Swap by swap through a nanobody designed against a Rhodanobacter glutaredoxin

The target is glutaredoxin from an unclassified Rhodanobacter, possibly a single domain of the protein.

Target sequence: MTLAHPLLSPQPTDAMHIVVYQSEHCPVCRRVTAELVDVCRQLDAATEVREVLAHLEQAARLGITRPPAVIVDGRLFGQGHGVSTKLRRKWLA

Starting nanobody, numbered sequentially along the chain: QVQLQESGGGLVQAGGSLRLSCAASGTSISSAIAGWYRQAPGKEREFVATITSSGVTKYADSVKGRFTISRDNAKNTVYLQMNSLKPEDTAVYYCAVLDYLRFNPGGFRLYWGQGTQVTVSS

Folding the sequences together gives this model.
């Protein structure tokens, strides 16, 4: 039991909100999105997955051009094939 | 140069129908994803419908059962058949084409048309 504060929200994820933008038409998106959801679950982050085509105007405003893309607290964190590794390295390494 | 030209908008009574067309030039839509989006005065542009290159369609909940997106690759044109129109459908309708290139992994290009006004009077 890692009871530093298990009944208190983990500090790094207390306010963290992660939105994953993915496309059904992106060959790597299924795998990488699954990896992202797993990382987000480990972070105990509030997580939403969006289809780019249903949110195209907002995706464009966020600078999303290479799904899958990760938005952390409303800002583009990273996008492309390696974004799950980048997220893990930043908060789970 | 890629250009998208919408047409078919106009003024129509509630309950009426319109068919929008989006003619593309400068690129083939046969391998692209196409969609319709709309923007009412004072609101953000919102999703209406998309159609994939293989013909799979998706619709916003507000238009399901009333609107039908289709494509004619030979004419390089995308359509939106709008039936049972309501005043809340009043907006500028925009065609969008997403050119997701398989030889350019990790990238897509998004093209927008100029828009066509649809006004539904009560």
């Amino acid at each position: 039991m890692t009871l530093a504060h298990p009944l208190l929200s983990p500090q790094p994820t207390d306010a963290m909100h992660i939105v994953v933008y993915q496309s059904e038409h992106c060959p790597v998106c299924r795998r990488v999105t699954a990896e992202l959801v797993d990382v987000c679950r480990q972070l105990d982050a509030a997580t939403e997955v969006r289809e780019v085509l249903a949110h195209l105007e907002q995706a464009a405003r966020l600078g999303i051009t290479r799904p899958p893309a990760v938005i952390v607290d409303g800002r583009l964190f990273g996008q492309g094939h390696g974004v799950s590794t980048k997220l893990r390295r930043k908060w789970l390494a | 140069q890629v250009q998208l030209q919408e047409s078919g908008g106009g003024l129509v009574q509630a309950g009426g129908s319109l068919r929008l067309s989006c003619a593309a030039s400068g690129t083939s839509i046969s391998s692209a994803i196409a969609g319709w989006y709309r923007q009412a005065p004072g609101k953000e542009r919102e999703f209406v419908a998309t159609i994939t290159s293989s013909g799979v369609t998706k619709y916003a909940d507000s238009v399901k059962g009333r609107f039908t997106i289709s494509r004619d690759n030979a004419k390089n044109t995308v359509y939106l058949q709008m039936n049972s129109l309501k005043p809340e459908d009043t907006a500028v309708y925009y065609c969008a084409v997403l050119d997701y290139l398989r030889f350019n992994p990790g990238g897509f290009r998004l093209y927008w048309g100029q828009g066509t006004q649809v006004t539904v009077s009560s």

All structures and binding outcomes here were computed, and none was measured.

1. Y100V, in the binder's CDR3, was predicted to diminish binding. The tyrosine had rested against the target's H25, C26 and P27 loop, and with valine the complex could not be modelled reliably. A short, branched side chain may have covered that loop poorly. The starting design remained the reference, the best design so far.

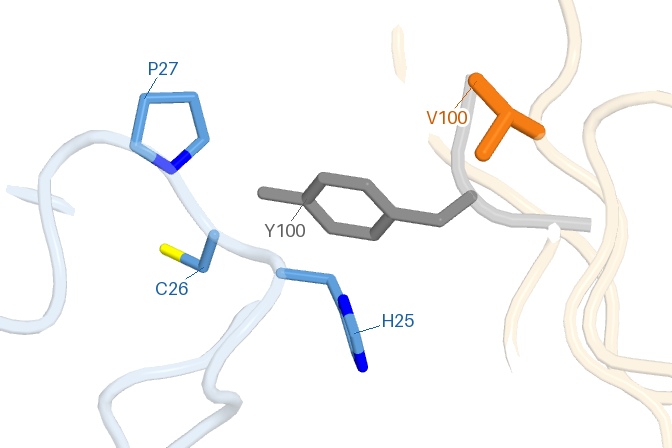
Y100V beside target H25, C26 and P27, with the old side chain in gray, the new one in orange and target residues in blue. Dashes in these pictures mark polar contacts in a single prediction; the description keeps to bonds found in a majority of the models.

2. For F108V, also in CDR3, the predicted effect was negative. F108 had lain against target T65 and P67 while hydrogen bonding to T65, backbone to backbone. The candidate gave no trustworthy pose. Valine can form the same backbone bond, so lost side-chain reach was the likelier problem.

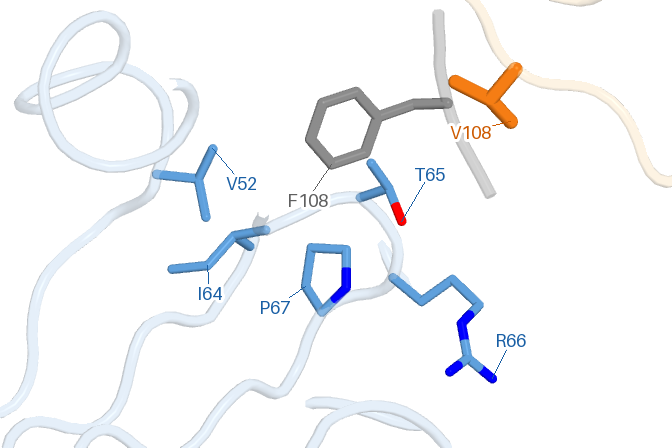
F108V with target V52, I64, T65, R66 and P67.

3. A96I, at the base of CDR3, was predicted to be deleterious. The alanine had only grazed target L56, and the isoleucine version could not be placed with confidence. The extra bulk may have crowded its surroundings, though the contacts did not show this.

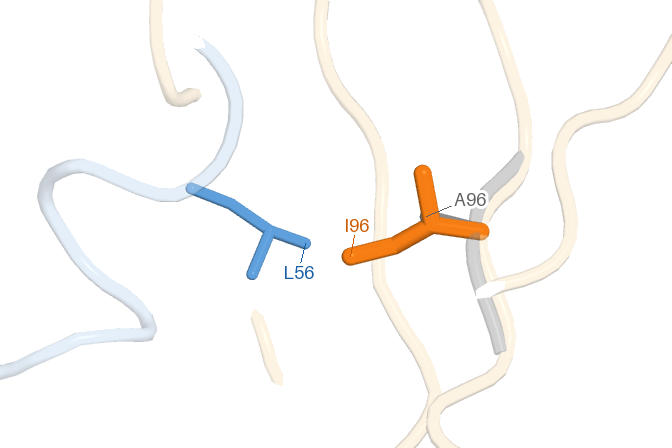
A96I near target L56.

4. P105G, in CDR3, was predicted to boost binding and became the reference. The proline had just brushed target H81, and glycine made no lasting contact, but the binder's framework R45 gained a backbone hydrogen bond to target E57. Removing proline's rigid ring may have let the loop settle more comfortably.

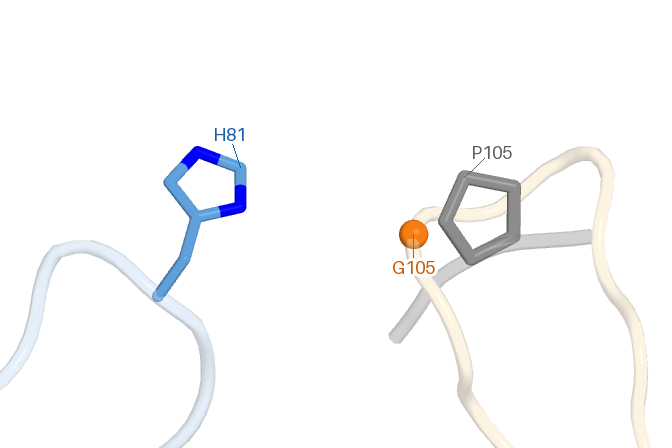
P105G near target H81.

5. Combining L98P, Y100R and G107E in CDR3 had a strongly negative predicted effect. L98 had packed against target L53 and L56, Y100 had touched H25 and hydrogen bonded to S23, and G107 had skimmed T65 and R66. No reliable pose remained. A backbone-restricting proline and new charges were all plausible culprits, but could not be separated.

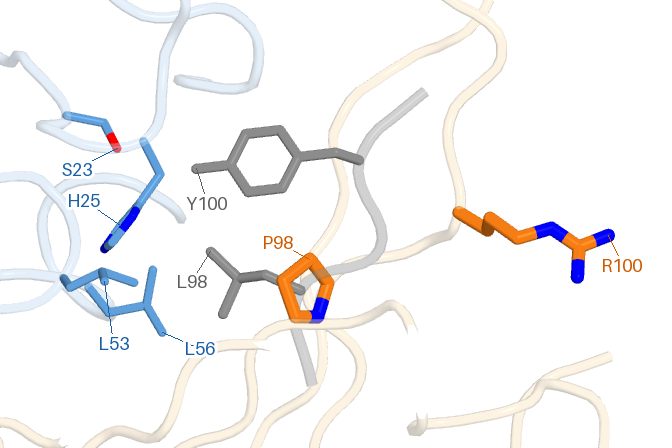
L98P and Y100R with target S23, H25, L53 and L56.

6. F108M was predicted to diminish binding sharply. The phenylalanine had covered target V52, T65 and P67 and made the backbone bond to T65, whereas the methionine candidate had no dependable pose. In this version of the loop, a flexible chain apparently could not stand in for the ring.

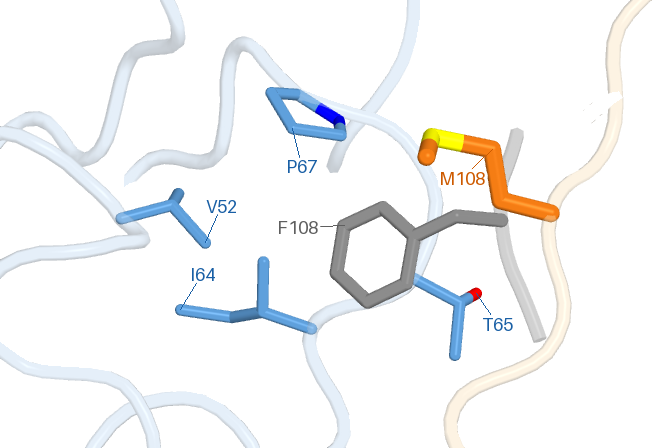
F108M with target V52, I64, T65 and P67.

7. Y100D with L110S, both in CDR3, was predicted to be neutral, leaving the reference unchanged. Aspartate lost the tyrosine's contacts with target S23 and H25, and serine kept only a trace of leucine's contact with L56. The pose shifted, with the binder's F108 reaching L56 and its R45 losing the bond to E57. That rearrangement may have offset the losses.

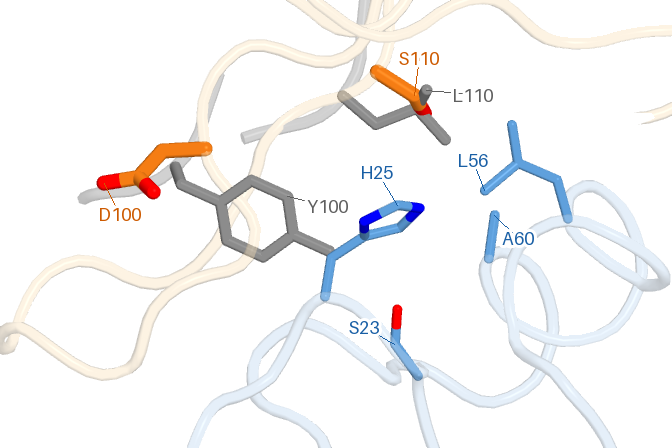
Y100D and L110S with target S23, H25, L56 and A60.

8. The pair L98I and Y100F was predicted to be beneficial and became the reference. Without the hydroxyl, F100 gave up the hydrogen bond to target S23 but packed against S23, H25, C26 and L53. I98 kept target L53 and released L56, which the binder's F108 picked up, while R45 lost its bond to E57. Broader nonpolar packing probably outweighed the lost bonds, though neither swap was tested alone.

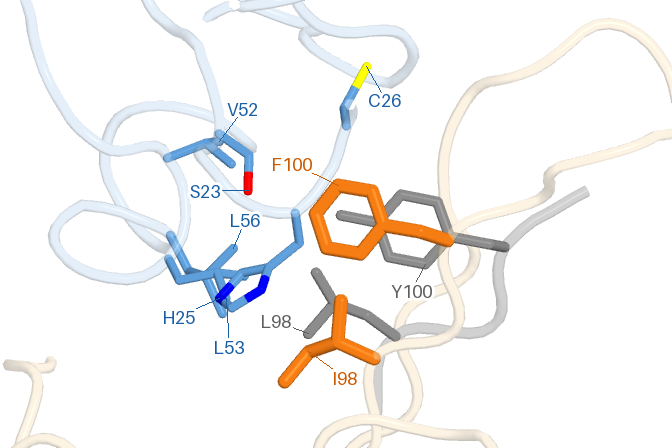
Y100F and L98I with target S23, H25, C26, V52, L53 and L56.

9. I98M together with G106D, in CDR3, was predicted to be strongly deleterious. Methionine still touched target L53. Where glycine had scarcely met target R66, aspartate formed a salt bridge with it and hydrogen bonded to H81. These attractive contacts did not explain the result. Desolvating a charge or losing glycine's backbone freedom may have cost more than they returned.

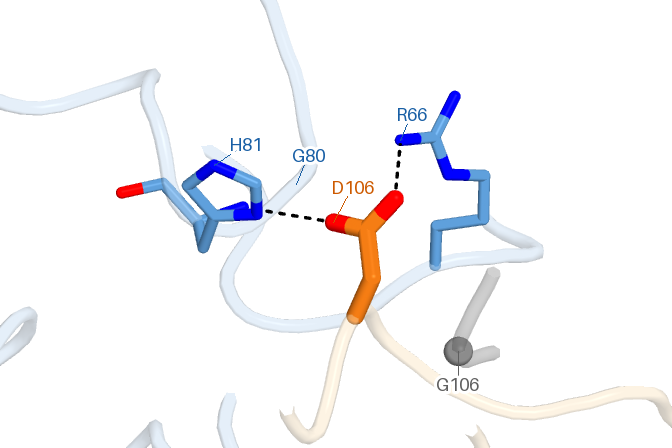
G106D with target R66, G80 and H81.

10. With T52N in CDR2 plus G106L and G107D, the predicted effect was negative. The binder's N52 made fuller contact with target H25, L106 reached V28 and H81, and D107 formed a salt bridge with R66. All the old residues had made only glancing contact, so the interface gave no clear reason for the decline. The loop may have needed glycine at 106.

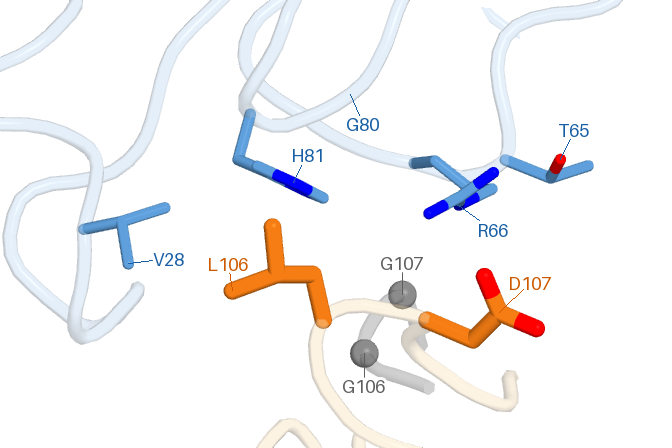
G106L and G107D with target V28, T65, R66, G80 and H81.

11. T52S, G107L and F108M together were predicted to boost binding, and this candidate became the reference. The binder's S52 stayed marginal at target H25, but L107 lay along T65 and R66, which glycine had only skimmed. M108 gave up packing against T65 yet kept the backbone bond, along with V52, L56 and P67. The binder's F100 extended to target V52 and P67, its N104 gained a backbone hydrogen bond to R66, and its I33 left L53. F108M alone had fared badly in an earlier background, so methionine probably depended on its new neighbors, perhaps with leucine taking over at T65.

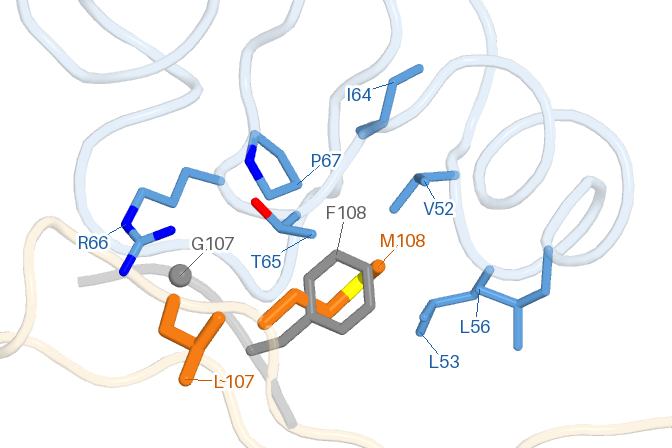
F108M and G107L with target V52, L53, L56, I64, T65, R66 and P67.

12. M108Y was predicted to be deleterious. Tyrosine added a hydrogen bond to the backbone of target I64 and packed against T65, but lost L56. The binder's F100 withdrew from target V52 and P67 and its R45 from E57, although I33 regained L53. The stiff ring seemed to compete with F100 for a surface that methionine had shared.

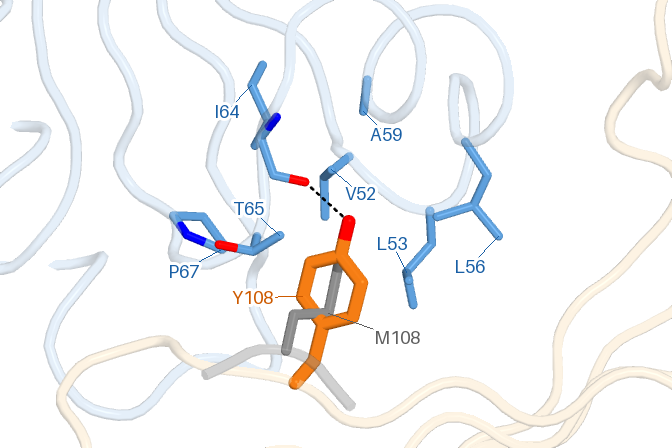
M108Y with target V52, L53, L56, A59, I64, T65 and P67.

13. For F100L with L107Y, the predicted effect was strongly negative. L100 retained target H25, C26 and P67 but no longer reached S23, V52 or L53. Y107 held R66 without T65, and the binder's N104 lost its backbone bond to R66. New contacts from the binder's I33, N104 and M108 apparently did not compensate, and either swap could have been responsible.

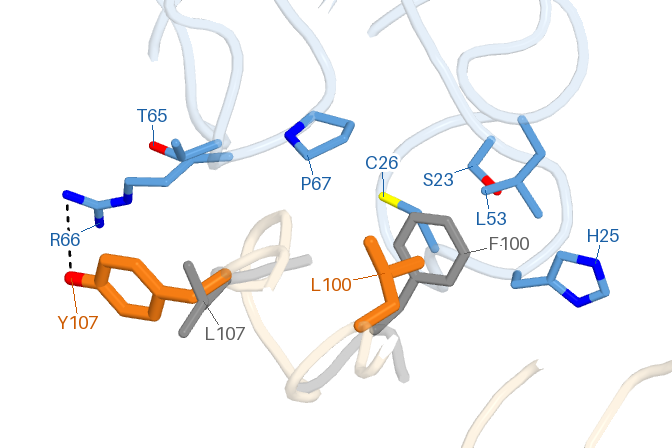
F100L and L107Y with target S23, H25, C26, L53, T65, R66 and P67.

14. G105N, G106R and M108F were jointly predicted to diminish binding greatly. N105 lost glycine's faint contact with target R66, and R106 only grazed that residue, bringing like charges near each other. F108 gained packing against T65 but lost the backbone bond to it, as well as target V52. The binder's F100 also left V52 and L53. Replacing both glycines may have distorted the loop, though the ring at 108 could have contributed.

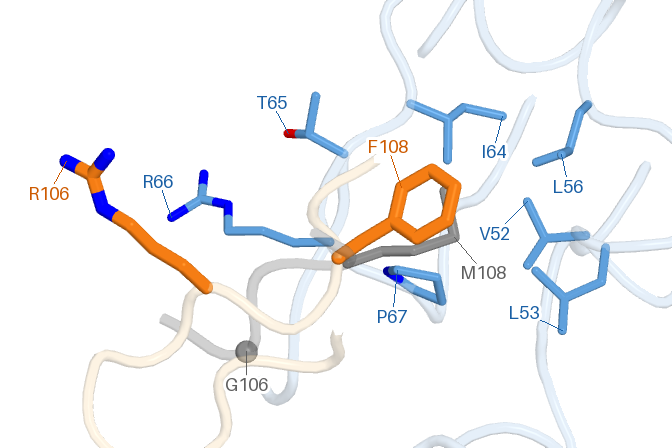
M108F and G106R with target V52, L53, L56, I64, T65, R66 and P67.

15. The CDR3 swaps F100L, R102T and L110F had a negative predicted effect. T102 touched target P27 as arginine had, and F110 added A60 to the existing L56 contact. L100, however, kept only H25 of the broad patch under the phenylalanine. That loss was the likeliest cause, and it came despite gains at the binder's I33, R45 and I98.

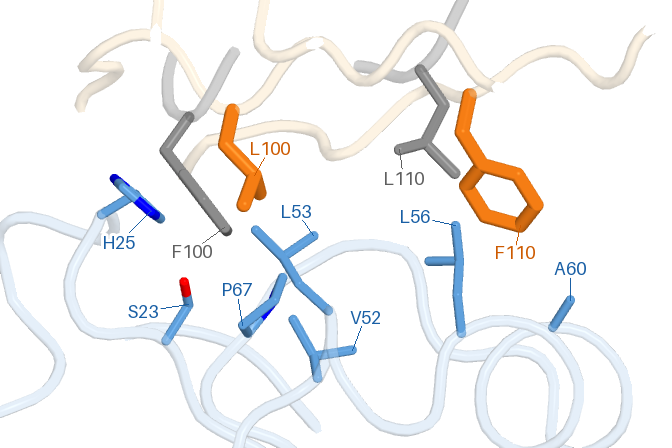
F100L and L110F with target S23, H25, V52, L53, L56, A60 and P67.

16. N104R, in CDR3, was predicted to be neutral and was not carried forward. The backbone hydrogen bond to target R66 survived, and the binder's framework E44 came into contact with E57. Side-chain identity seemed to matter little for this bond.

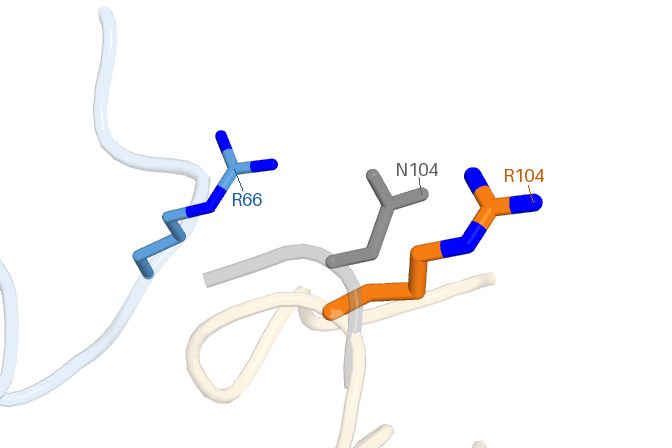
N104R beside target R66.

17. S52N with I98M was predicted to diminish binding. The binder's N52 pressed closer to target H25 than serine had, and M98 touched L53 just as isoleucine did. The contacts offered no explanation. Each new residue had appeared in an earlier unfavorable candidate, but never alone.

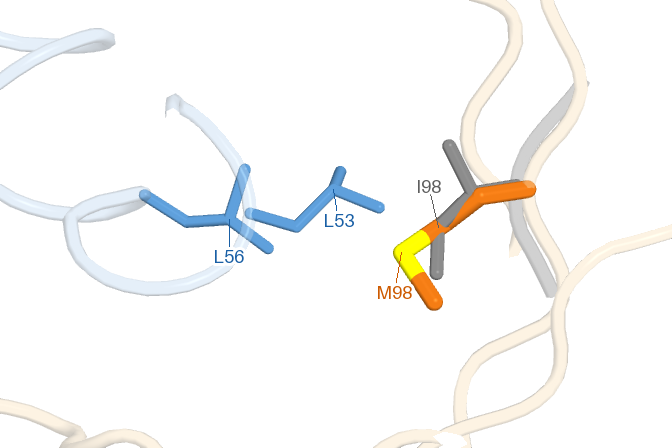
I98M with target L53 and L56.

18. For R102P, the predicted effect was negligible, so the reference stood. Proline packed against target P27 just as arginine had, suggesting that this contact needed neither a charge nor a long side chain.

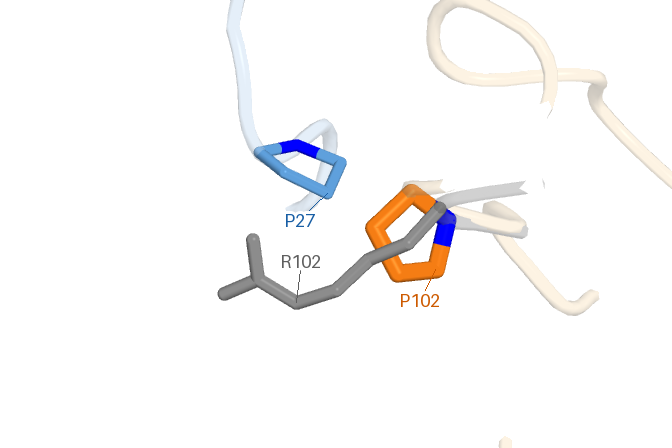
R102P beside target P27.

The best design overall was candidate 11, carrying T52S, L98I, Y100F, P105G, G107L and F108M. It was predicted to bind far better than the start, with a confidently modelled interface.

Final sequence: QVQLQESGGGLVQAGGSLRLSCAASGTSISSAIAGWYRQAPGKEREFVATISSSGVTKYADSVKGRFTISRDNAKNTVYLQMNSLKPEDTAVYYCAVIDFLRFNGGLMRLYWGQGTQVTVSS

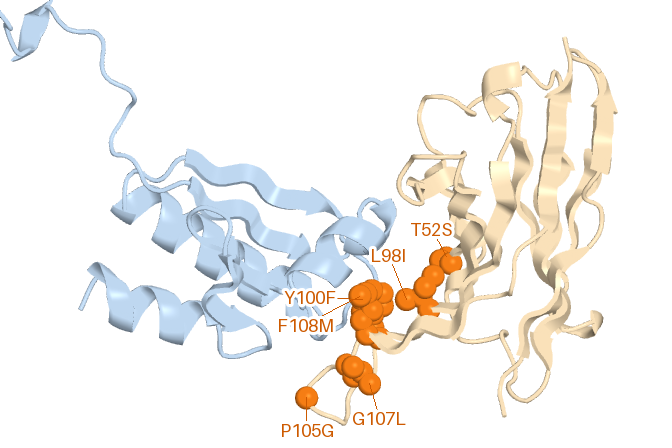
The final complex, with the target in pale blue, the binder in pale orange and side chains that differ from the start as orange spheres.

For this target, the predictions favor nonpolar cover over helical V52, L53 and L56 and the neighboring loops. On the binder, that means phenylalanine at 100, spanning target S23, H25 and C26 through to V52, L53 and P67, with isoleucine at 98 against L53. It also means leucine at 107 along target T65 and R66, paired with a flexible methionine at 108. Backbone hydrogen bonds from binder 108 to T65 and from binder 104 to R66 help position the loop, and the predictions favor glycine at 105 and 106.

Around this core, the binder's Y37, L110 and W112 cover target L56, Y37 bonds to the backbone of L53, F47 meets A54, and I33 meets H25. The modelled salt bridges pair binder E44, R45 and K58 with target R61, E57 and E24, respectively, though these positions were never varied. Binder positions 102 and 104 appear tolerant.

The predictions argue against valine at binder position 100 or 108, isoleucine at 96, and tyrosine at 108 once L107 is present. Leucine at 100, methionine at 98, asparagine at 52 and acidic residues facing target R66 also look unfavorable, though they were seen only alongside other swaps. Overall, the predictions favor preserving the shared nonpolar packing over adding an extra salt bridge or hydrogen bond.